Q: Which surface of the target does this binder cover? The target is the FAD assembly factor SdhE from Rhodospirillales: MSITTDITEDDASQNALAVRRKRLIFRSWHRGMKEMDLLMGTFAEKHVPAFTVEQLDRYEHLLDLNDPDVFDWLLGRAPFPDDLDADLMALLQAHRVA

The starting design is a 90-residue minibinder: MKENMTPAEVEEEIFKVFDALKKLMLYTHKNPVKKNRAESIRLFKAFEKKFKALSAYLKKNEDKPEFDELRKNYQKVLKDGLGYKKLLAQ

Structure prediction before any mutation:
Amino acid sequence: MSITTDITEDDASQNALAVRRKRLIFRSWHRGMKEMDLLMGTFAEKHVPAFTVEQLDRYEHLLDLNDPDVFDWLLGRAPFPDDLDADLMALLQAHRVA
Amino acid sequence: MKENMTPAEVEEEIFKVFDALKKLMLYTHKNPVKKNRAESIRLFKAFEKKFKALSAYLKKNEDKPEFDELRKNYQKVLKDGLGYKKLLAQ
Repeated sequence: MSITTDITEDDASQNALAVRRKRLIFRSWHRGMKEMDLLMGTFAEKHVPAFTVEQLDRYEHLLDLNDPDVFDWLLGRAPFPDDLDADLMALLQAHRVA
Repeated sequence: MKENMTPAEVEEEIFKVFDALKKLMLYTHKNPVKKNRAESIRLFKAFEKKFKALSAYLKKNEDKPEFDELRKNYQKVLKDGLGYKKLLAQ
């Protein structure tokens, strides 16, 4: 019983996480502006599959923010707020659409 | 297309349609359509085959409110993709 329950819960957790990653990638491609779509979409394709749950939480928070503000931060036109994950922002600022 | 898909199965089909569109979007970003029409048309036709199948399913099931949010997401994919039909017809 416990072994079967553990396997079922682990499988369900893996499936839910896989779906969450696909949904975040989908959101990244649909920002409403071509340059932002390509930048965020290709970034998400490269990195989201390997994000930990904590990293997914931080990324989802970023996607909830105002896209013009986020775009300015990524272009270095304004400093990003202190409450954003600096490692995530550095990774995004270094990302280039190939 | 399966006759009685769950919302999760419909969502996966939307992801598959979007995957086909992504190939077209990434290709045309690097390769101008005017100089690369044959491959652009091939990628669009692959996308078109998938979206026609899913669109027919969703039309047949338009009375199912459990798909309402998924239809909204799907329309975003279709809006982006159908812009290429006009571009490629030039």

A: It covers a mostly helical patch, where target Phe26, Trp29 and His30 lie among charged side chains. Binder helix 1 runs across it, and helix 3 also reaches target Phe26 and His30. Every structure and verdict on binding here comes from computation rather than measurement.

Q: With the starting design as the baseline, how does a binder mutant carrying p.Glu11Asp and p.Phe18Leu fare?

A: It ranks far lower. In helix 1, Glu11 forms a salt bridge with target Arg23, while Phe18 rests against target Phe26, Trp29 and His30. With both side chains smaller, the binder cannot be placed reliably, and neither replacement can be singled out.

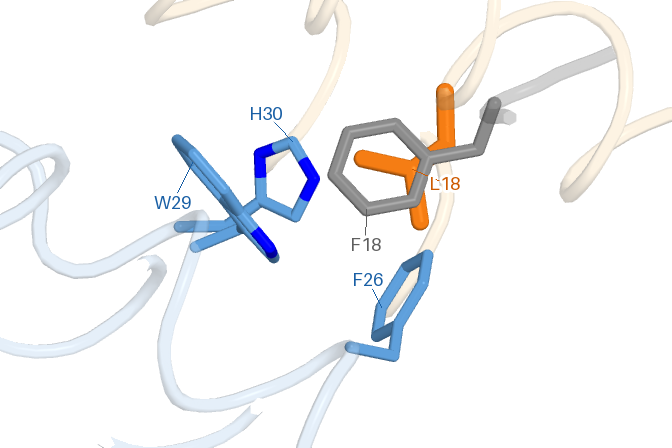
Binder p.Phe18Leu, with the old side chain in gray, the new in orange, and target Phe26, Trp29 and His30 in blue. Dashes in these pictures mark polar contacts in a single prediction; only those that persist from model to model count as bonds in the text.

Q: What about p.Asp80Ser, in helix 3?

A: It comes out ahead in the prediction and becomes the baseline. Asp80 puts a negative charge near target Asp37, so a neutral serine probably relieves repulsion. Ser80 only grazes target His30, and binder Ile14 now meets target Phe26.

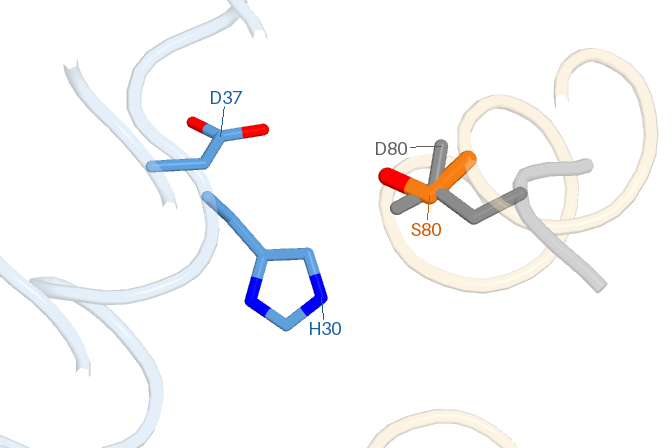
Binder p.Asp80Ser with target His30 and Asp37.

Q: And p.Phe15Tyr with p.Leu26Phe, both in helix 1?

A: The pair is predicted to be harmless but no better, so the baseline stays. Phe15 touches target Lys22, Arg23 and Phe26, and tyrosine gives up Arg23. At binder position 26, the new ring keeps target Trp29 and adds Thr42. Binder Tyr84 gains target Lys34, but binder Glu11, Phe18 and Lys22 each lose some packing, so the changes may cancel.

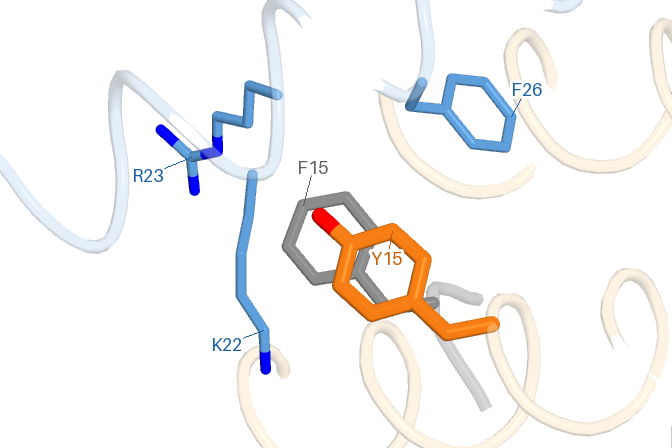
Binder p.Phe15Tyr with target Lys22, Arg23 and Phe26.

Q: What does p.Phe18Tyr do alone?

A: It is expected to hurt badly. Tyrosine meets the same target residues, Phe26, Trp29 and His30, so the contacts don't explain the drop. Perhaps its polar hydroxyl is hard to accommodate among those rings.

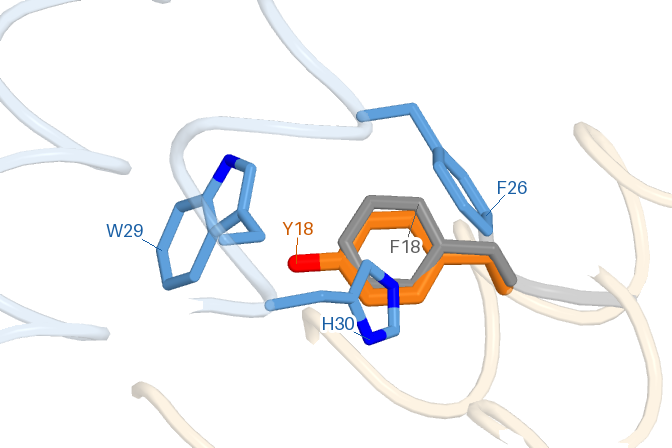
Binder p.Phe18Tyr with target Phe26, Trp29 and His30.

Q: Suppose p.Phe18Tyr comes with p.His29Phe?

A: That mutant is far inferior by the score. Further along helix 1, Phe29 lies against target Leu38 and Val97 just as histidine does, and position 18 keeps its partners too. Tyr18 could account for the loss, leaving the effect of Phe29 unclear.

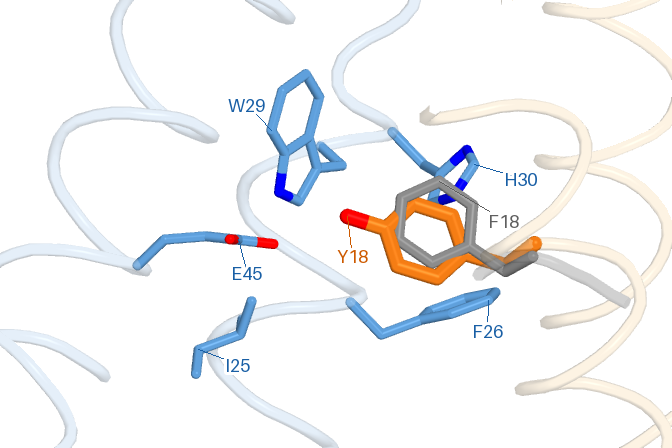
Binder p.Phe18Tyr with target Ile25, Phe26, Trp29, His30 and Glu45.

Q: How about p.Glu11Lys with p.Phe18Thr?

A: It falls far behind in the prediction, with no dependable binding arrangement. Lysine puts a positive charge where glutamate pairs with target Arg23, and threonine removes the ring facing the target's aromatic patch. Either could contribute.

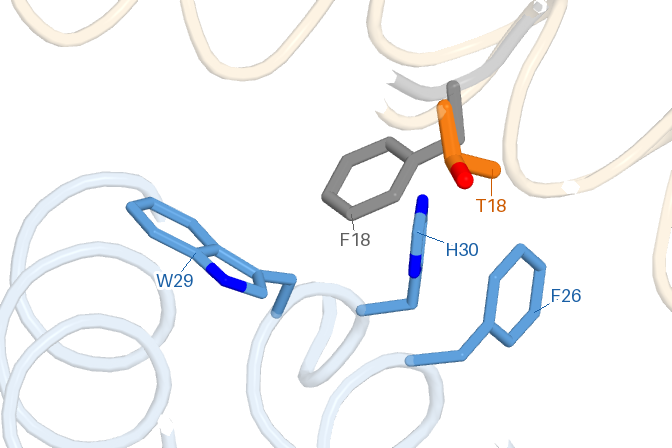
Binder p.Phe18Thr, overlaid on the earlier design's pose, with target Phe26, Trp29 and His30.

Q: What happens with p.Glu12Trp, in helix 1?

A: It ranks lower. Glu12 forms a salt bridge with target Lys22, whereas tryptophan just leans on that lysine. The added bulk apparently fails to make up for the lost charge pairing.

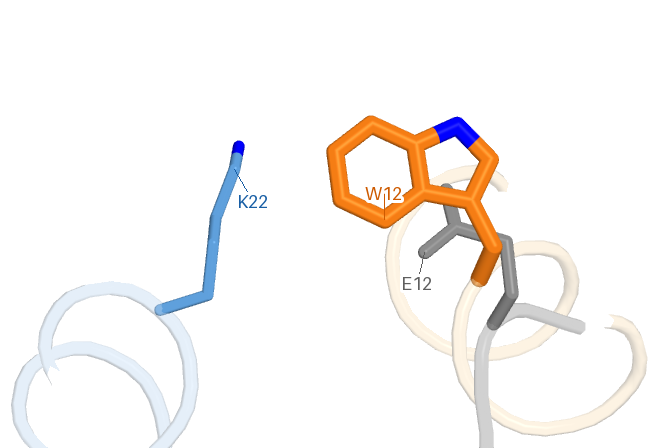
Binder p.Glu12Trp with target Lys22.

Q: And p.Phe18Val?

A: This replacement is predicted to be very harmful. Valine retains target Phe26 and His30 but no longer reaches Trp29. Binder Ile14, Phe15 and Lys22 also lose some packing, although Tyr84 gains target Lys34. A short, branched side chain seems unable to fill the ring's space.

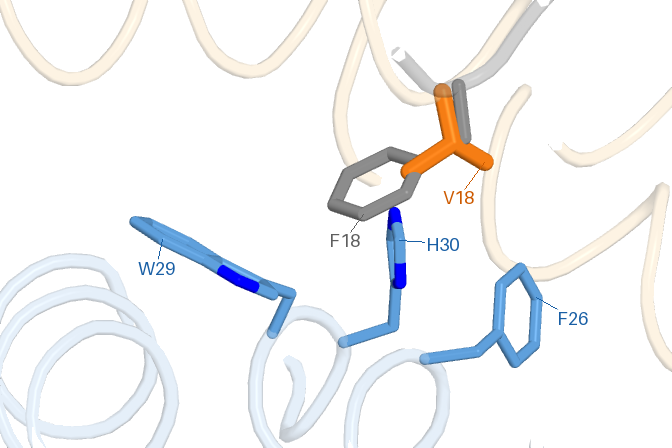
Binder p.Phe18Val with target Phe26, Trp29 and His30.

Q: How does p.Val77His fare in helix 3?

A: It comes out behind in the prediction. Val77 touches target Phe26, and histidine adds His30. Around target Phe26, binder Tyr74 and Leu78 gain contact while Ile14 and Phe15 lose it. Binder Phe18 also picks up target Ile25, and Glu11 loses packing against target Arg23. The larger, more polar residue may disturb how helix 1 sits.

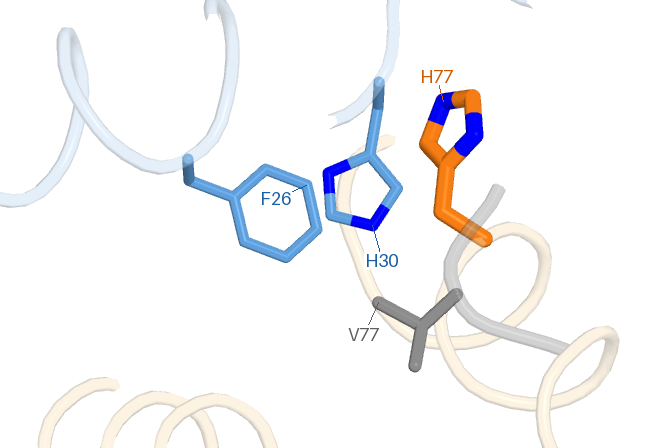
Binder p.Val77His with target Phe26 and His30.

Q: What of p.Glu12Met together with p.Phe18Tyr?

A: The mutant ranks far lower. Met12 loses the salt bridge and scarcely reaches target Lys22. Tyr18 keeps the aromatic contacts and adds a hydrogen bond to target Trp29, so a new hydrogen bond need not mean a better design.

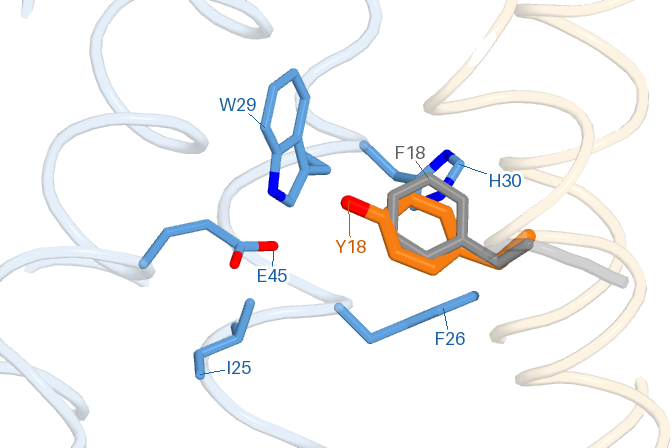
Binder p.Phe18Tyr among target Ile25, Phe26, Trp29, His30 and Glu45.

Q: What does p.Phe15Ile do?

A: It is expected to hurt a great deal. Phenylalanine spans target Lys22, Arg23 and Phe26, while isoleucine makes no lasting contact. Binder Glu11 also loses packing against target Arg23. Binder Met25 and Tyr84 pick up target Asp37 and Lys34 respectively, but the ring's reach seems to matter more.

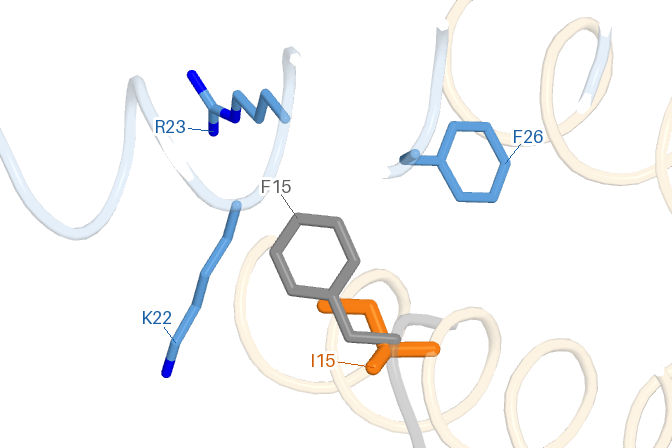
Binder p.Phe15Ile with target Lys22, Arg23 and Phe26.

Q: And p.Glu11Ile with p.Lys22Val?

A: By the score, it is greatly inferior. In the baseline, the binder's own Lys22, in helix 1, lies against target Trp29 and pairs with Glu45. These nonpolar replacements remove the charged partners of target Arg23 and Glu45 together, which may be why no convincing complex emerges.

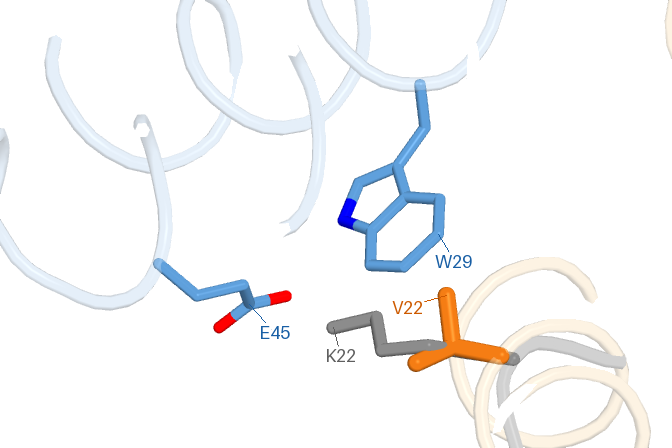
Binder p.Lys22Val, overlaid on the earlier design's pose, with target Trp29 and Glu45.

Q: How about p.Asn73Tyr, in helix 3?

A: It is predicted to be harmful. Both asparagine and tyrosine sit against target Phe26, so the contacts offer no clear reason.

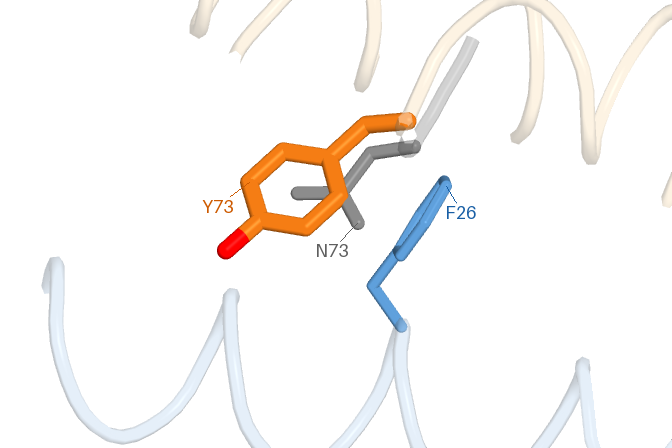
Binder p.Asn73Tyr with target Phe26.

Q: What follows from p.Glu11Arg with p.Ser80Asp?

A: The pair lands far behind in the prediction, and the binder's placement becomes uncertain. Arginine replaces the acidic partner of target Arg23, while Asp80 restores the negative charge near target Asp37. Repulsion at both sites is plausible.

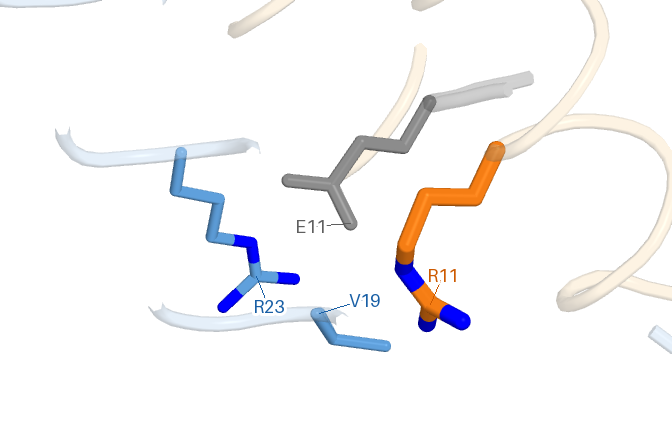
Binder p.Glu11Arg with target Val19 and Arg23.

Q: And p.Ile14Asn with p.Phe18Arg?

A: This mutant ranks much lower and has no trustworthy docked structure. Both original helix 1 residues lie against target Phe26, with Phe18 also covering target Trp29 and His30. Polar and charged replacements probably suit that largely nonpolar surface poorly.

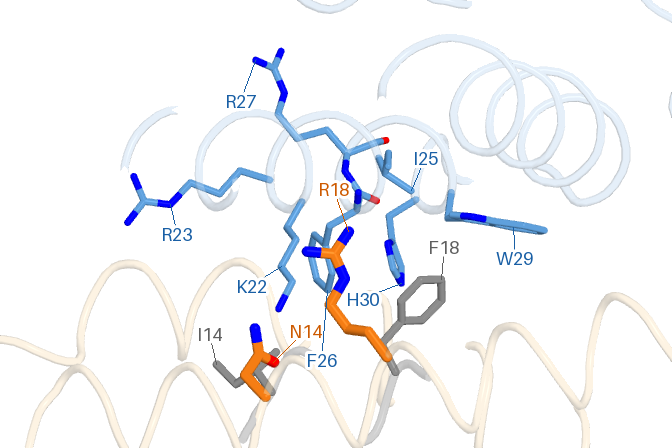
Binder p.Ile14Asn and p.Phe18Arg, overlaid on the earlier design's pose, with target residues including Phe26, Trp29 and His30.

Q: What about p.Glu11Gln with p.Tyr84Phe?

A: Together they are predicted to be very harmful. Glutamine resembles glutamate in size but lacks its charge, and it loses steady contact with target Arg23. Position 84, in helix 3, only brushes target Lys34 with either ring. The lost salt bridge is the likelier cause, though it isn't isolated.

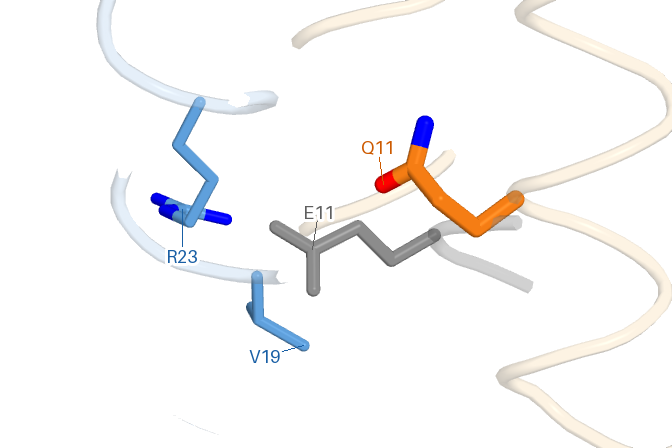
Binder p.Glu11Gln with target Val19 and Arg23.

Q: How do p.Phe15Glu and p.Asn73Val fare?

A: They come out far behind in the prediction. Glu15 forms a salt bridge with target Lys22 but leaves Arg23 and Phe26, while binder Glu12 loses its own bridge to that lysine. Val73 still meets target Phe26. Binder Glu11 and Ile14 lose packing as Tyr84 gains some. The mutant seems to swap one charge pair for another while sacrificing aromatic contact.

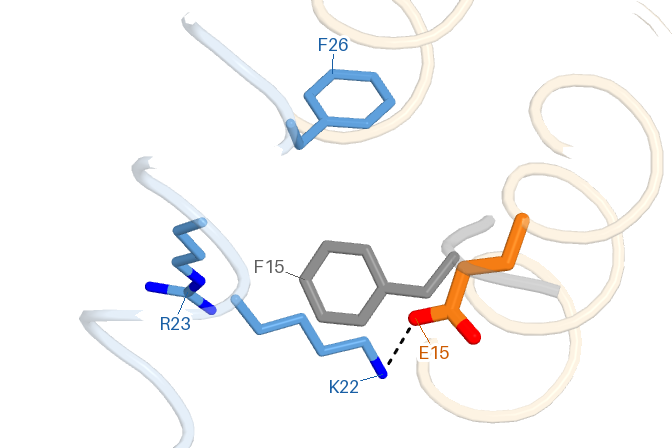
Binder p.Phe15Glu with target Lys22, Arg23 and Phe26.

Q: And p.Phe15Tyr with p.Lys16Glu?

A: This mutant is superior by the score and becomes the baseline. Tyr15 keeps target Lys22 and Phe26 but not Arg23. Binder Tyr84 gains target Lys34, and binder Glu11 loses packing against target Arg23 while keeping the salt bridge. Position 16, in helix 1, has no persistent target contact before or after, so the contacts don't readily explain the gain. Glutamate might complement the target's nearby positive charges from a distance, but neither replacement earns the credit alone.

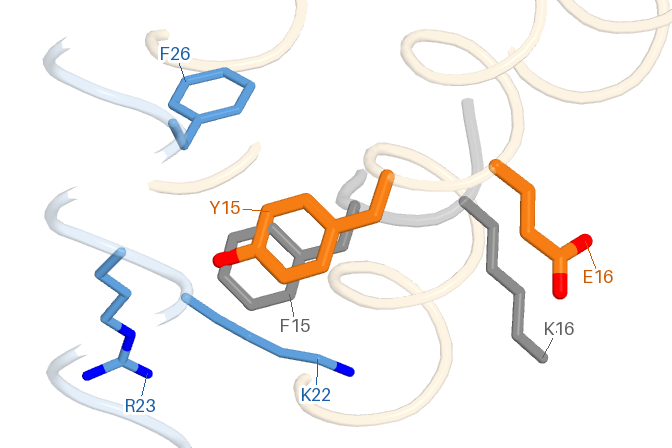
Binder p.Phe15Tyr and p.Lys16Glu with target Lys22, Arg23 and Phe26.

Q: Which design is best overall?

A: The one carrying p.Phe15Tyr, p.Lys16Glu and p.Asp80Ser, which ranks higher than the start and has a confidently predicted interface: MKENMTPAEVEEEIYEVFDALKKLMLYTHKNPVKKNRAESIRLFKAFEKKFKALSAYLKKNEDKPEFDELRKNYQKVLKSGLGYKKLLAQ

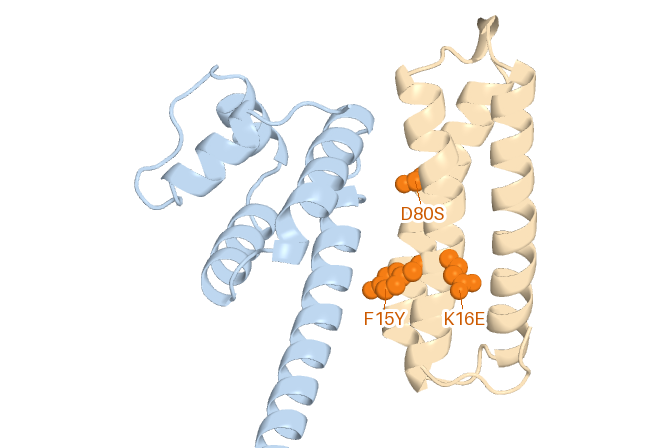
The final complex, with the target in pale blue, the binder in pale orange and side chains that differ from the start as orange spheres.

Q: So what does this target want from a binder?

A: The predictions favor an aromatic center on helix 1, with phenylalanine at binder position 18 against target Trp29 and His30, and phenylalanine or tyrosine at 15 against target Lys22 and Phe26. Around it they favor complementary charges: binder Glu11, Glu12 and Lys22 pair with target Arg23, Lys22 and Glu45 respectively, although of these only Glu12 is replaced in isolation.

In the final model, binder Met25 and Leu26 also cover target Trp29, binder His29 meets target Leu38 and Val97, and binder Lys30 hydrogen-bonds to the backbone of target Ala98. On helix 3, the predictions favor compact Asn73 and Val77 beside target Phe26, and neutral serine at 80. They argue against shrinking or hydroxylating Phe18, removing the ring at 15, breaking the salt bridges, putting rings at 73 or 77, and placing a negative charge near target Asp37.